# Substitutions in a minibinder against a Nematocida ribosomal protein

An asparagine in a target loop sits among polar and hydrophobic binder side chains, forming hydrogen bonds with some and lying against others. It belongs to the ribosomal protein eL8/eL30/eS12/Gadd45 domain-containing protein from Nematocida, paired here with an 89-residue minibinder. All structures and binding effects below are computed predictions, not measurements.

Target sequence: MLAPISRTILSAEAMGALPDIMKRAECKRGIKAVQKSLLNKGDGIVVMAADVAPFDLVSHIPALCSDSNVPLLYINSRFDVKTDKDKPTTCLFIPLSILSKEEALLLQ

Starting binder: SPEERELDEVEDEVRREVEERFGPIENPQLFRNMVRFAWTFRDDMSEREMFNLVRNLFRNFMGPGFEEILAEMLRVFFRIVRRRERERQ

The two are predicted to dock like this:
């Protein structure tokens, strides 16, 4: 019997911190940028929306995170976090180096 | 860079000591990621805070017994980092 894989969904407080984090130039947004960061073995955390359709667009991201041993966290919908640009958020690569202790503690 | 070289040296030294106690590391990339996480926050968190955060964040990559390896890795990591800091002062 296979144990289910646990998907960590960010708390409301953690989601509230994302807009400020996403303004930082080192934070990478979008499927291709996140893929590039993972393939370059960047030190970071990936946040991905659970509702991206069709799934084939993002199906490789969880596998890349697993292969790179990069933590993968989820938001329920790509529409739950918006920045000043008012675009939905499909996935993010957040470098560890740009996070404060408080932000890192929230993103678990 | 000088910092990246120091981090590589720290990672190698930590890995050697952990491997002396637990045998060869099966997942070197996971080990590297955890050491680099500890490096990033080394001045902001205690060893206990670091253990709890790394355990929780990387929990999907850990199997039975990995908490003992993580605890030893962090104990060794902070000892090495503190020694290097004293030697520079």
């Amino acid at each position: 019997m296979l144990a289910p894989i646990s998907r960590t969904i960010l708390s409301a407080e953690a989601m509230g911190a994302l807009p400020d984090i996403m303004k930082r130039a080192e934070c990478k947004r979008g499927i291709k940028a996140v893929q590039k960061s993972l393939l370059n073995k960047g030190d970071g955390i990936v946040v991905m929306a659970a509702d991206v359709a069709p799934f084939d667009l993002v199906s490789h991201i969880p596998a890349l995170c697993s292969d790179s041993n990069v933590p993968l966290l989820y938001i329920n919908s790509r529409f739950d976090v918006k920045t000043d640009k008012d675009k939905p958020t499909t996935c993010l690569f957040i470098p560890l180096s740009i996070l404060s202790k408080e932000e890192a503690l929230l993103l678990q | 860079s000088p910092e990246e070289r120091e981090l590589d040296e720290v990672e190698d030294e930590v890995r050697r000591e952990v491997e002396e106690r637990f045998g060869p590391i099966e997942n070197p990339q996971l080990f590297r990621n955890m050491v680099r996480f500890a490096w990033t926050f080394r001045d902001d968190m205690s060893e206990r805070e670091m253990f709890n955060l790394v355990r929780n964040l990387f929990r999907n990559f850990m199997g039975p017994g990995f908490e003992e390896i993580l605890a030893e890795m962090l104990r060794v990591f902070f000892r090495i980092v503190r020694r290097r800091e004293r030697e520079r002062q």

The asparagine is target Asn69, met by binder Asn27, Leu30, Asn33 and Phe61. Binder Arg32 and Arg36 form salt bridges with target Asp43, while helices 2 and 3 cover a hydrophobic target surface that includes Ile45, Pro71, Leu96 and Leu105. The starting design serves as the first lead.

## Phe22Leu

Phe22Leu scores above the starting design and is carried forward. Neither side chain at this position in binder helix 1 holds a steady contact with the target, so the interface does not explain the gain.

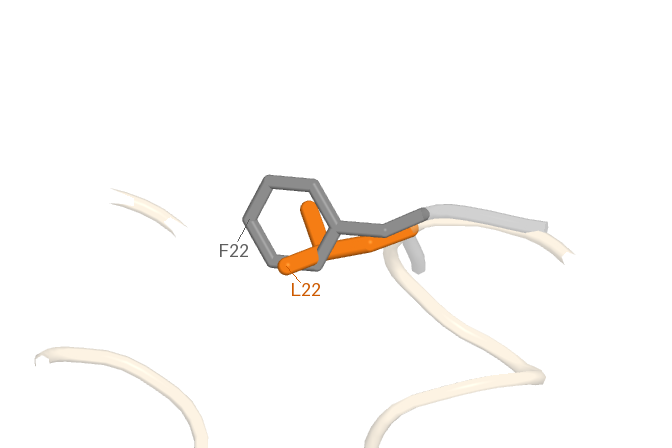
Binder Phe22Leu, with the old side chain in gray and the new in orange; target residues, blue in close-ups, are too distant to appear here. Throughout, dashed lines are the polar contacts of just the one model drawn; the text follows the consensus of the predictions, so the two can differ.

## Phe37Ala

Phe37Ala, in binder helix 2, is computed to be strongly favorable and joins the current lead. The phenylalanine rests against target Leu96, which alanine only grazes. Binder Leu53 also loses its contact with target Gln108, and binder Asn60 its hydrogen bond to the backbone of target Ser6. A gain despite these losses suggests that the ring crowds the interface and a methyl group fits better.

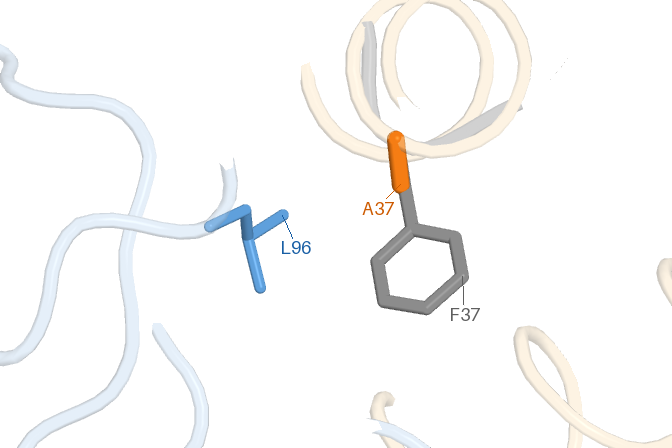
Binder Phe37Ala beside target Leu96.

## Phe58Arg and Phe61Ile

The mutant combining Phe58Arg and Phe61Ile scores far below the current lead and is dropped. In the lead, binder Phe58 in helix 3 covers target Pro71, and Phe61 in the following loop lies against target Ser66, Asn69 and Val70. The mutant cannot be placed reliably on the target. A charge facing proline, or a branched chain replacing a flat ring, could each be responsible.

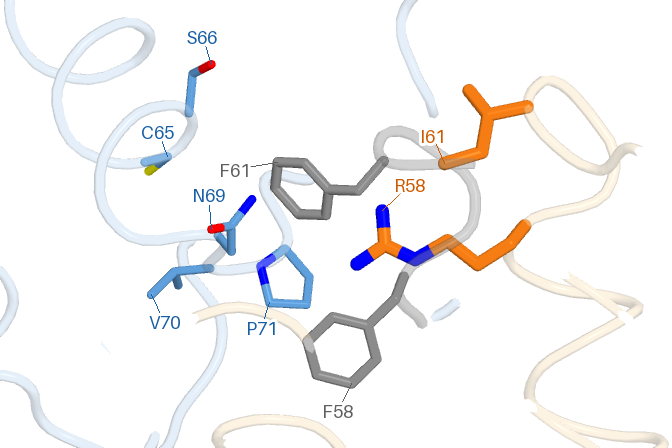
Binder Phe58Arg and Phe61Ile, laid onto the earlier design's pose, with target Ser66, Asn69, Val70 and Pro71.

## Met45Phe and Phe61Asn

Together, Met45Phe and Phe61Asn are predicted to be severely damaging, and the lead stands. Binder Phe45, in the loop after helix 2, keeps methionine's contact with target Lys101 and adds Leu105, although binder Phe41 and Leu53 lose their respective contacts with those residues. Binder Asn61 retains target Asn69 but gives up Ser66 and Val70. This mutant alone cannot apportion the loss.

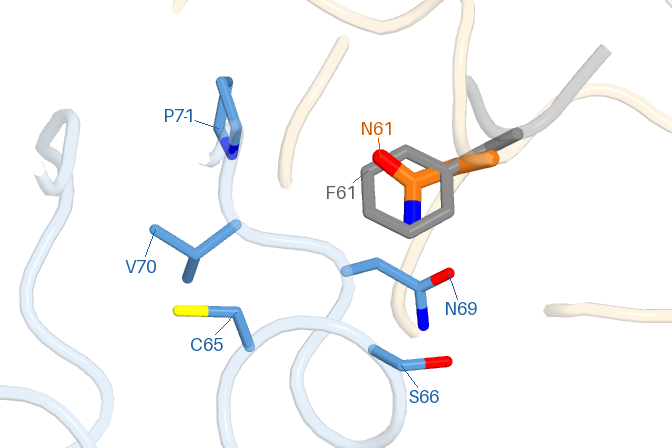
Binder Phe61Asn near target Ser66, Asn69 and Val70.

## Asn33Gln and Leu57His

Asn33Gln with Leu57His is computed to be highly unfavorable and is not kept. In the lead, binder Asn33 in helix 2 hydrogen-bonds to the backbone of target Ser68 and Asn69, and binder Leu57 in helix 3 touches target Ile45. No dependable bound arrangement emerges for the mutant. Glutamine may be too long for those bonds, or histidine too polar beside isoleucine.

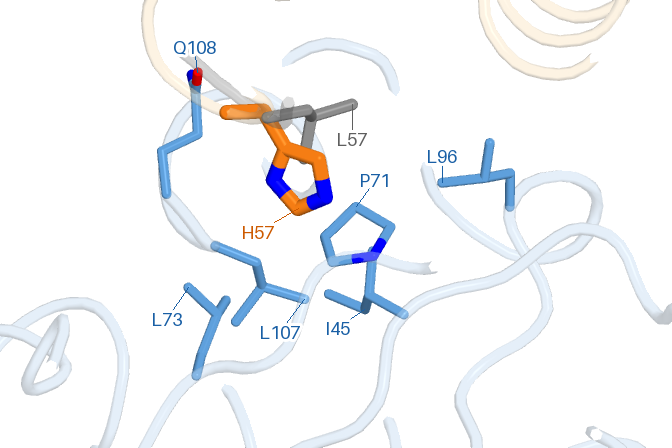
Binder Leu57His, superimposed on the earlier design's pose, among target Ile45, Pro71, Leu96 and Gln108.

## Met45Ala

Met45Ala is predicted to be tolerated, about level with the current lead, which keeps methionine. Alanine scarcely reaches target Lys101, where methionine rests. Binder Asp44 stops packing against that lysine and binder Phe61 leaves target Ser66, while binder Arg59 gains contact with target Gln108. The methionine side chain appears to contribute little overall.

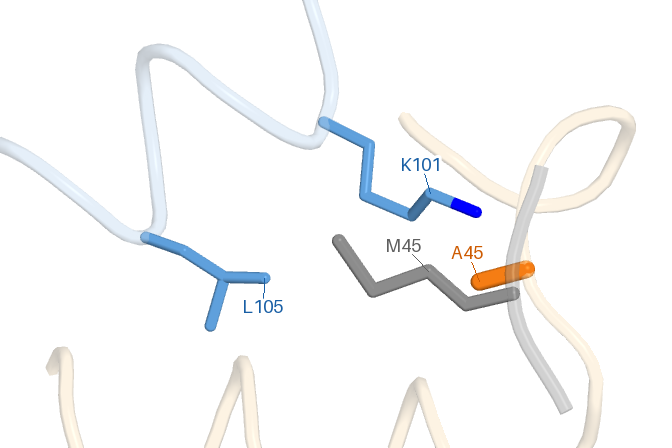
Binder Met45Ala with target Lys101 and Leu105.

## Asn33Glu

Asn33Glu scores far below the current lead and is set aside. The binder's asparagine bonds to the backbone of target Ser68 and Asn69, whereas the glutamate mutant has no trustworthy placement. An amide can donate hydrogen bonds to backbone carbonyls and a carboxylate cannot, which plausibly explains the loss, though the extra length may also matter.

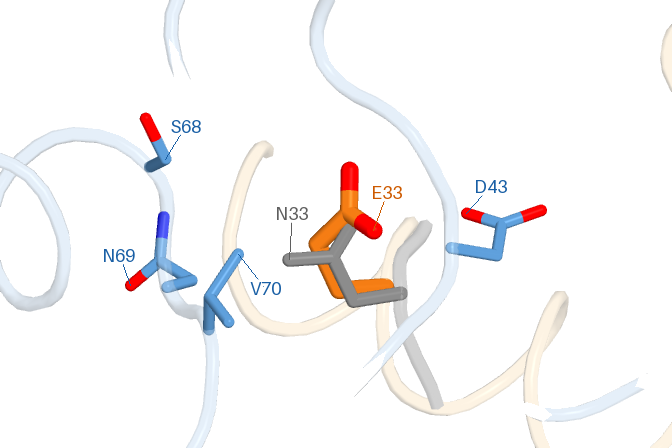
Binder Asn33Glu with target Asp43, Ser68, Asn69 and Val70.

## Phe61Asn

On its own, Phe61Asn is computed to be strongly unfavorable, so phenylalanine stays. The smaller, polar side chain again touches target Asn69 but not Ser66 or Val70. A restored hydrogen bond from binder Asn60 to the backbone of target Ser6 does not compensate. The ring's broad surface seems necessary, and its removal could account for the earlier result with Met45Phe.

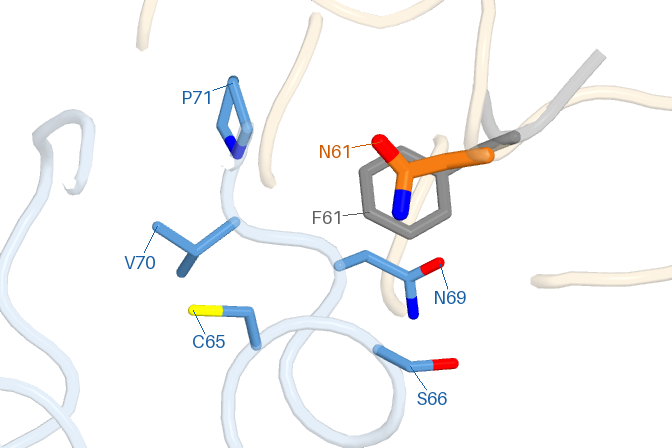
Binder Phe61Asn alongside target Cys65, Ser66, Asn69, Val70 and Pro71.

## Phe58Gly

Phe58Gly is predicted to be very damaging and is rejected. The binder loses the ring that covers target Pro71, and its position on the target becomes uncertain. Aromatic rings stack well on proline and glycine tends to destabilize helices, so both lost packing and a looser helix 3 may contribute.

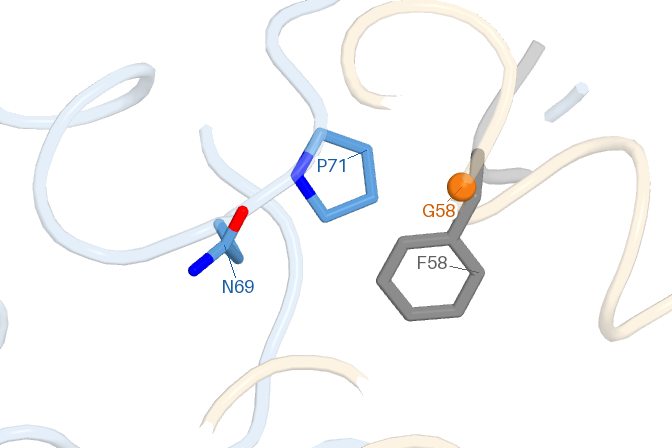
Binder Phe58Gly near target Asn69 and Pro71.

## Met45Phe and Phe66Met

The pair Met45Phe and Phe66Met is predicted to be advantageous, and both enter the current lead. Binder Phe45 again spans target Lys101 and Leu105, where methionine reaches only the lysine. Binder Leu53 shifts from target Leu105 to Gln108, and target Lys101 loses its packing with binder Phe41 and its salt bridge with binder Glu49. Position 66, in binder helix 4, has no lasting target contact either way. Wider hydrophobic coverage by Phe45 is a plausible cause, but an effect of Met66 within the binder cannot be excluded.

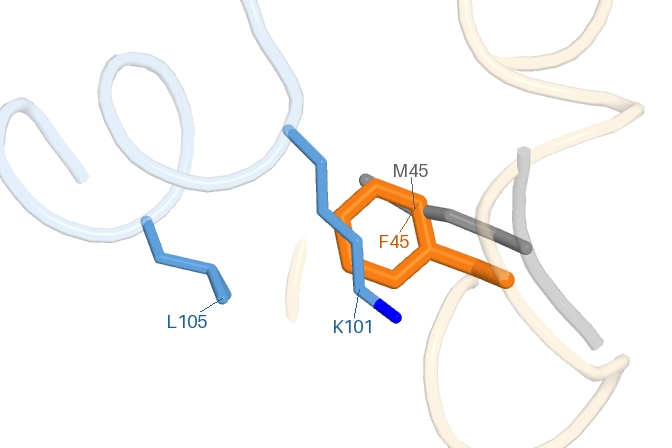
Binder Met45Phe beside target Lys101 and Leu105.

## Ala37Gln

Ala37Gln scores far below the current lead, which retains alanine. The binder's methyl group just brushes target Leu96, and with glutamine no reliable complex is predicted. Since alanine also outperforms phenylalanine, space here is probably tight, and a polar amide may be especially unwelcome beside leucine.

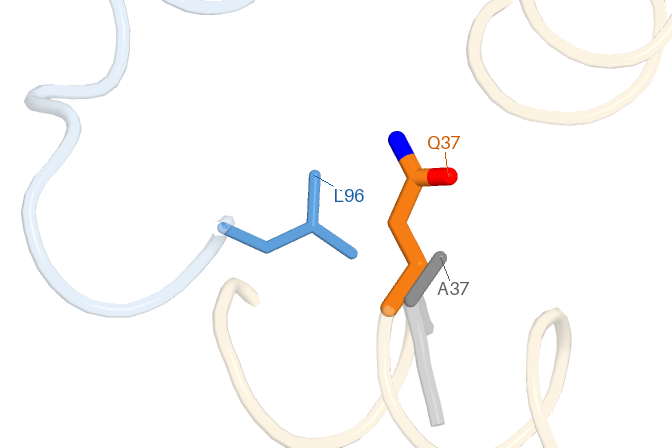
Binder Ala37Gln next to target Leu96.

## Thr40Leu and Leu57Asn

Combining Thr40Leu and Leu57Asn is computed to be highly unfavorable, and neither is adopted. In the lead, binder Thr40 in helix 2 meets target Leu96, and binder Leu57 now lies against target Gln108. The mutant's binding mode is unresolved. Added bulk at position 40 or lost hydrophobic surface at 57 could be the cause.

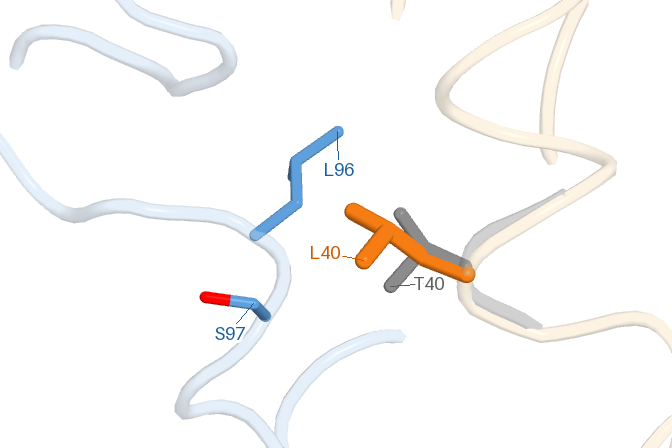
Binder Thr40Leu, overlaid on the earlier design's pose, with target Leu96 and Ser97.

## Phe45Gln and Phe61Ser

Phe45Gln plus Phe61Ser is predicted to be severely damaging, leaving the lead unchanged. Polar side chains replace the binder rings that cover target Lys101 and Leu105 and target Ser66, Asn69 and Val70, and the mutant finds no convincing placement. The Phe61Asn result suggests that losing Phe61 could suffice, while the share of Phe45Gln is unknown.

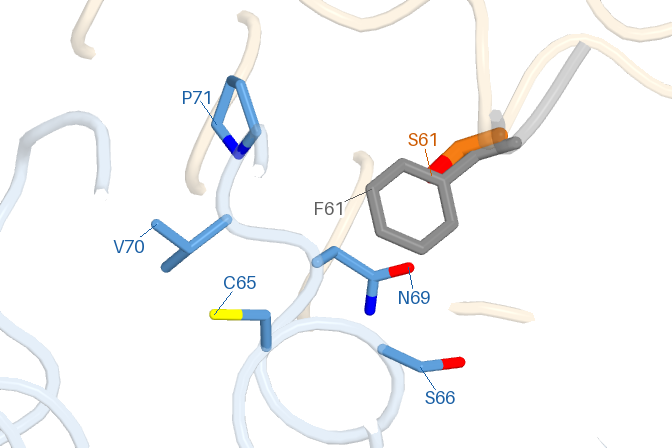
Binder Phe61Ser with target Ser66, Asn69 and Val70.

## Leu7Arg and Asp12Arg

With Leu7Arg and Asp12Arg, both in binder helix 1, the mutant scores above the current lead and replaces it. Neither original residue contacts the target steadily, nor does Arg12, and Arg7 only skims target Asp43. Elsewhere, binder Gln29 gains hydrogen bonds to target Asn69 and the backbone of target Asp67, while binder Leu53 leaves target Gln108. Those bonds or the added positive charge near Asp43 may help, but neither substitution can be credited alone.

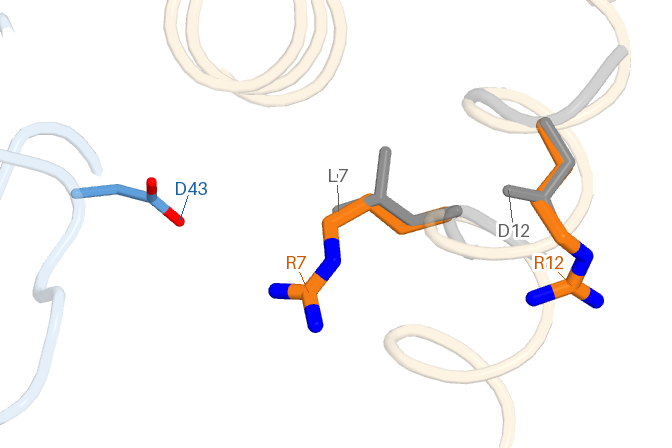
Binder Leu7Arg and Asp12Arg with target Asp43.

## Arg59His

Arg59His is predicted to be tolerated, with no clear change, and the lead keeps arginine. Histidine in this binder loop preserves the hydrogen bond to target Thr8 and also leans against it. Either hydrogen-bonding side chain seems adequate.

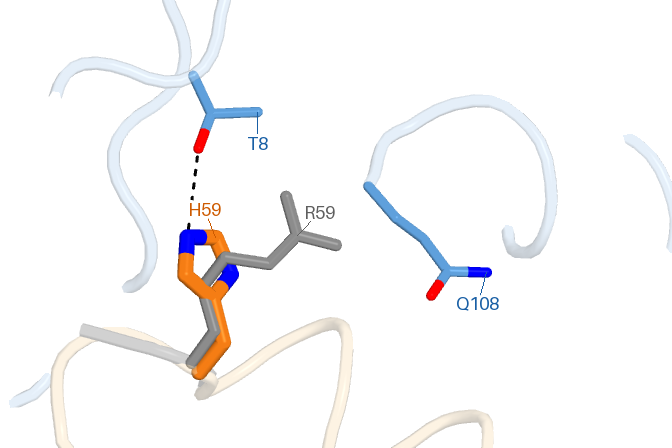
Binder Arg59His near target Thr8 and Gln108.

## Arg32Glu

Arg32Glu, in binder helix 2, is computed to be unfavorable and is not retained. The salt bridge to target Asp43 disappears, and glutamate finds no stable partner. Binder Gln29 also loses its hydrogen bonds to the backbone of target Asp67 and Ser68, along with its packing against Ser68. Repulsion between the carboxylates may disturb this stretch of helix.

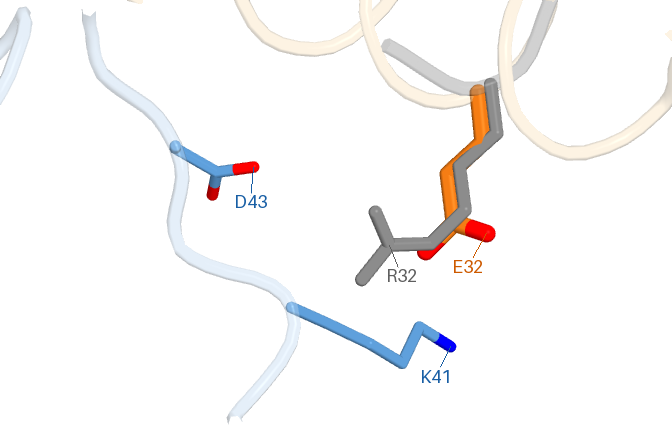
Binder Arg32Glu with target Lys41 and Asp43.

## The resulting design and the target's preferences

The best design carries Leu7Arg, Asp12Arg, Phe22Leu, Phe37Ala, Met45Phe and Phe66Met. It scores far above the start, and its interface is predicted with confidence.

Final binder: SPEERERDEVEREVRREVEERLGPIENPQLFRNMVRAAWTFRDDFSEREMFNLVRNLFRNFMGPGMEEILAEMLRVFFRIVRRRERERQ

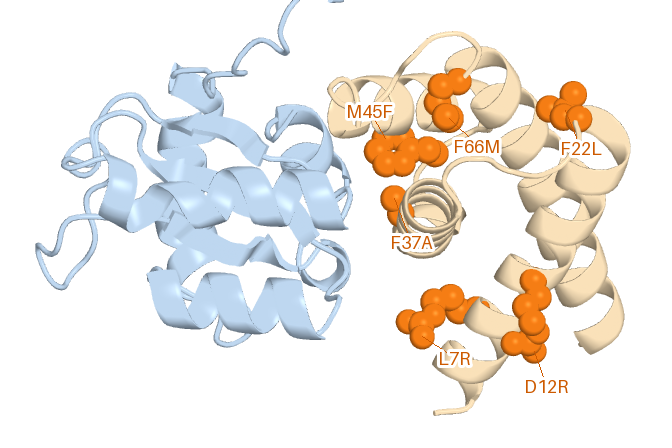
The final complex, with the target in pale blue, the binder in pale orange and side chains that differ from the start as orange spheres.

Around the target's Asn69 loop, the predictions favor aromatic packing beside well-placed amides. Binder Phe58 covers target Pro71, binder Phe61 spans target Ser66, Asn69 and Val70, and binder Asn33 and Gln29 bond to the target backbone. Target Asp43 is best met with positive charge, supplied by binder Arg32 and Arg36.

On the hydrophobic surface, the predictions favor a small residue at binder position 37, facing target Leu96. Binder Leu57 and Phe45 also look suitable, though their support comes from paired substitutions, and alanine is tolerated in place of methionine at 45. Binder position 59 accepts arginine or histidine.

The binder changes to avoid, by these predictions, are removing the ring at 58 or 61, placing an acid at 32 or 33, and putting a large side chain at 37.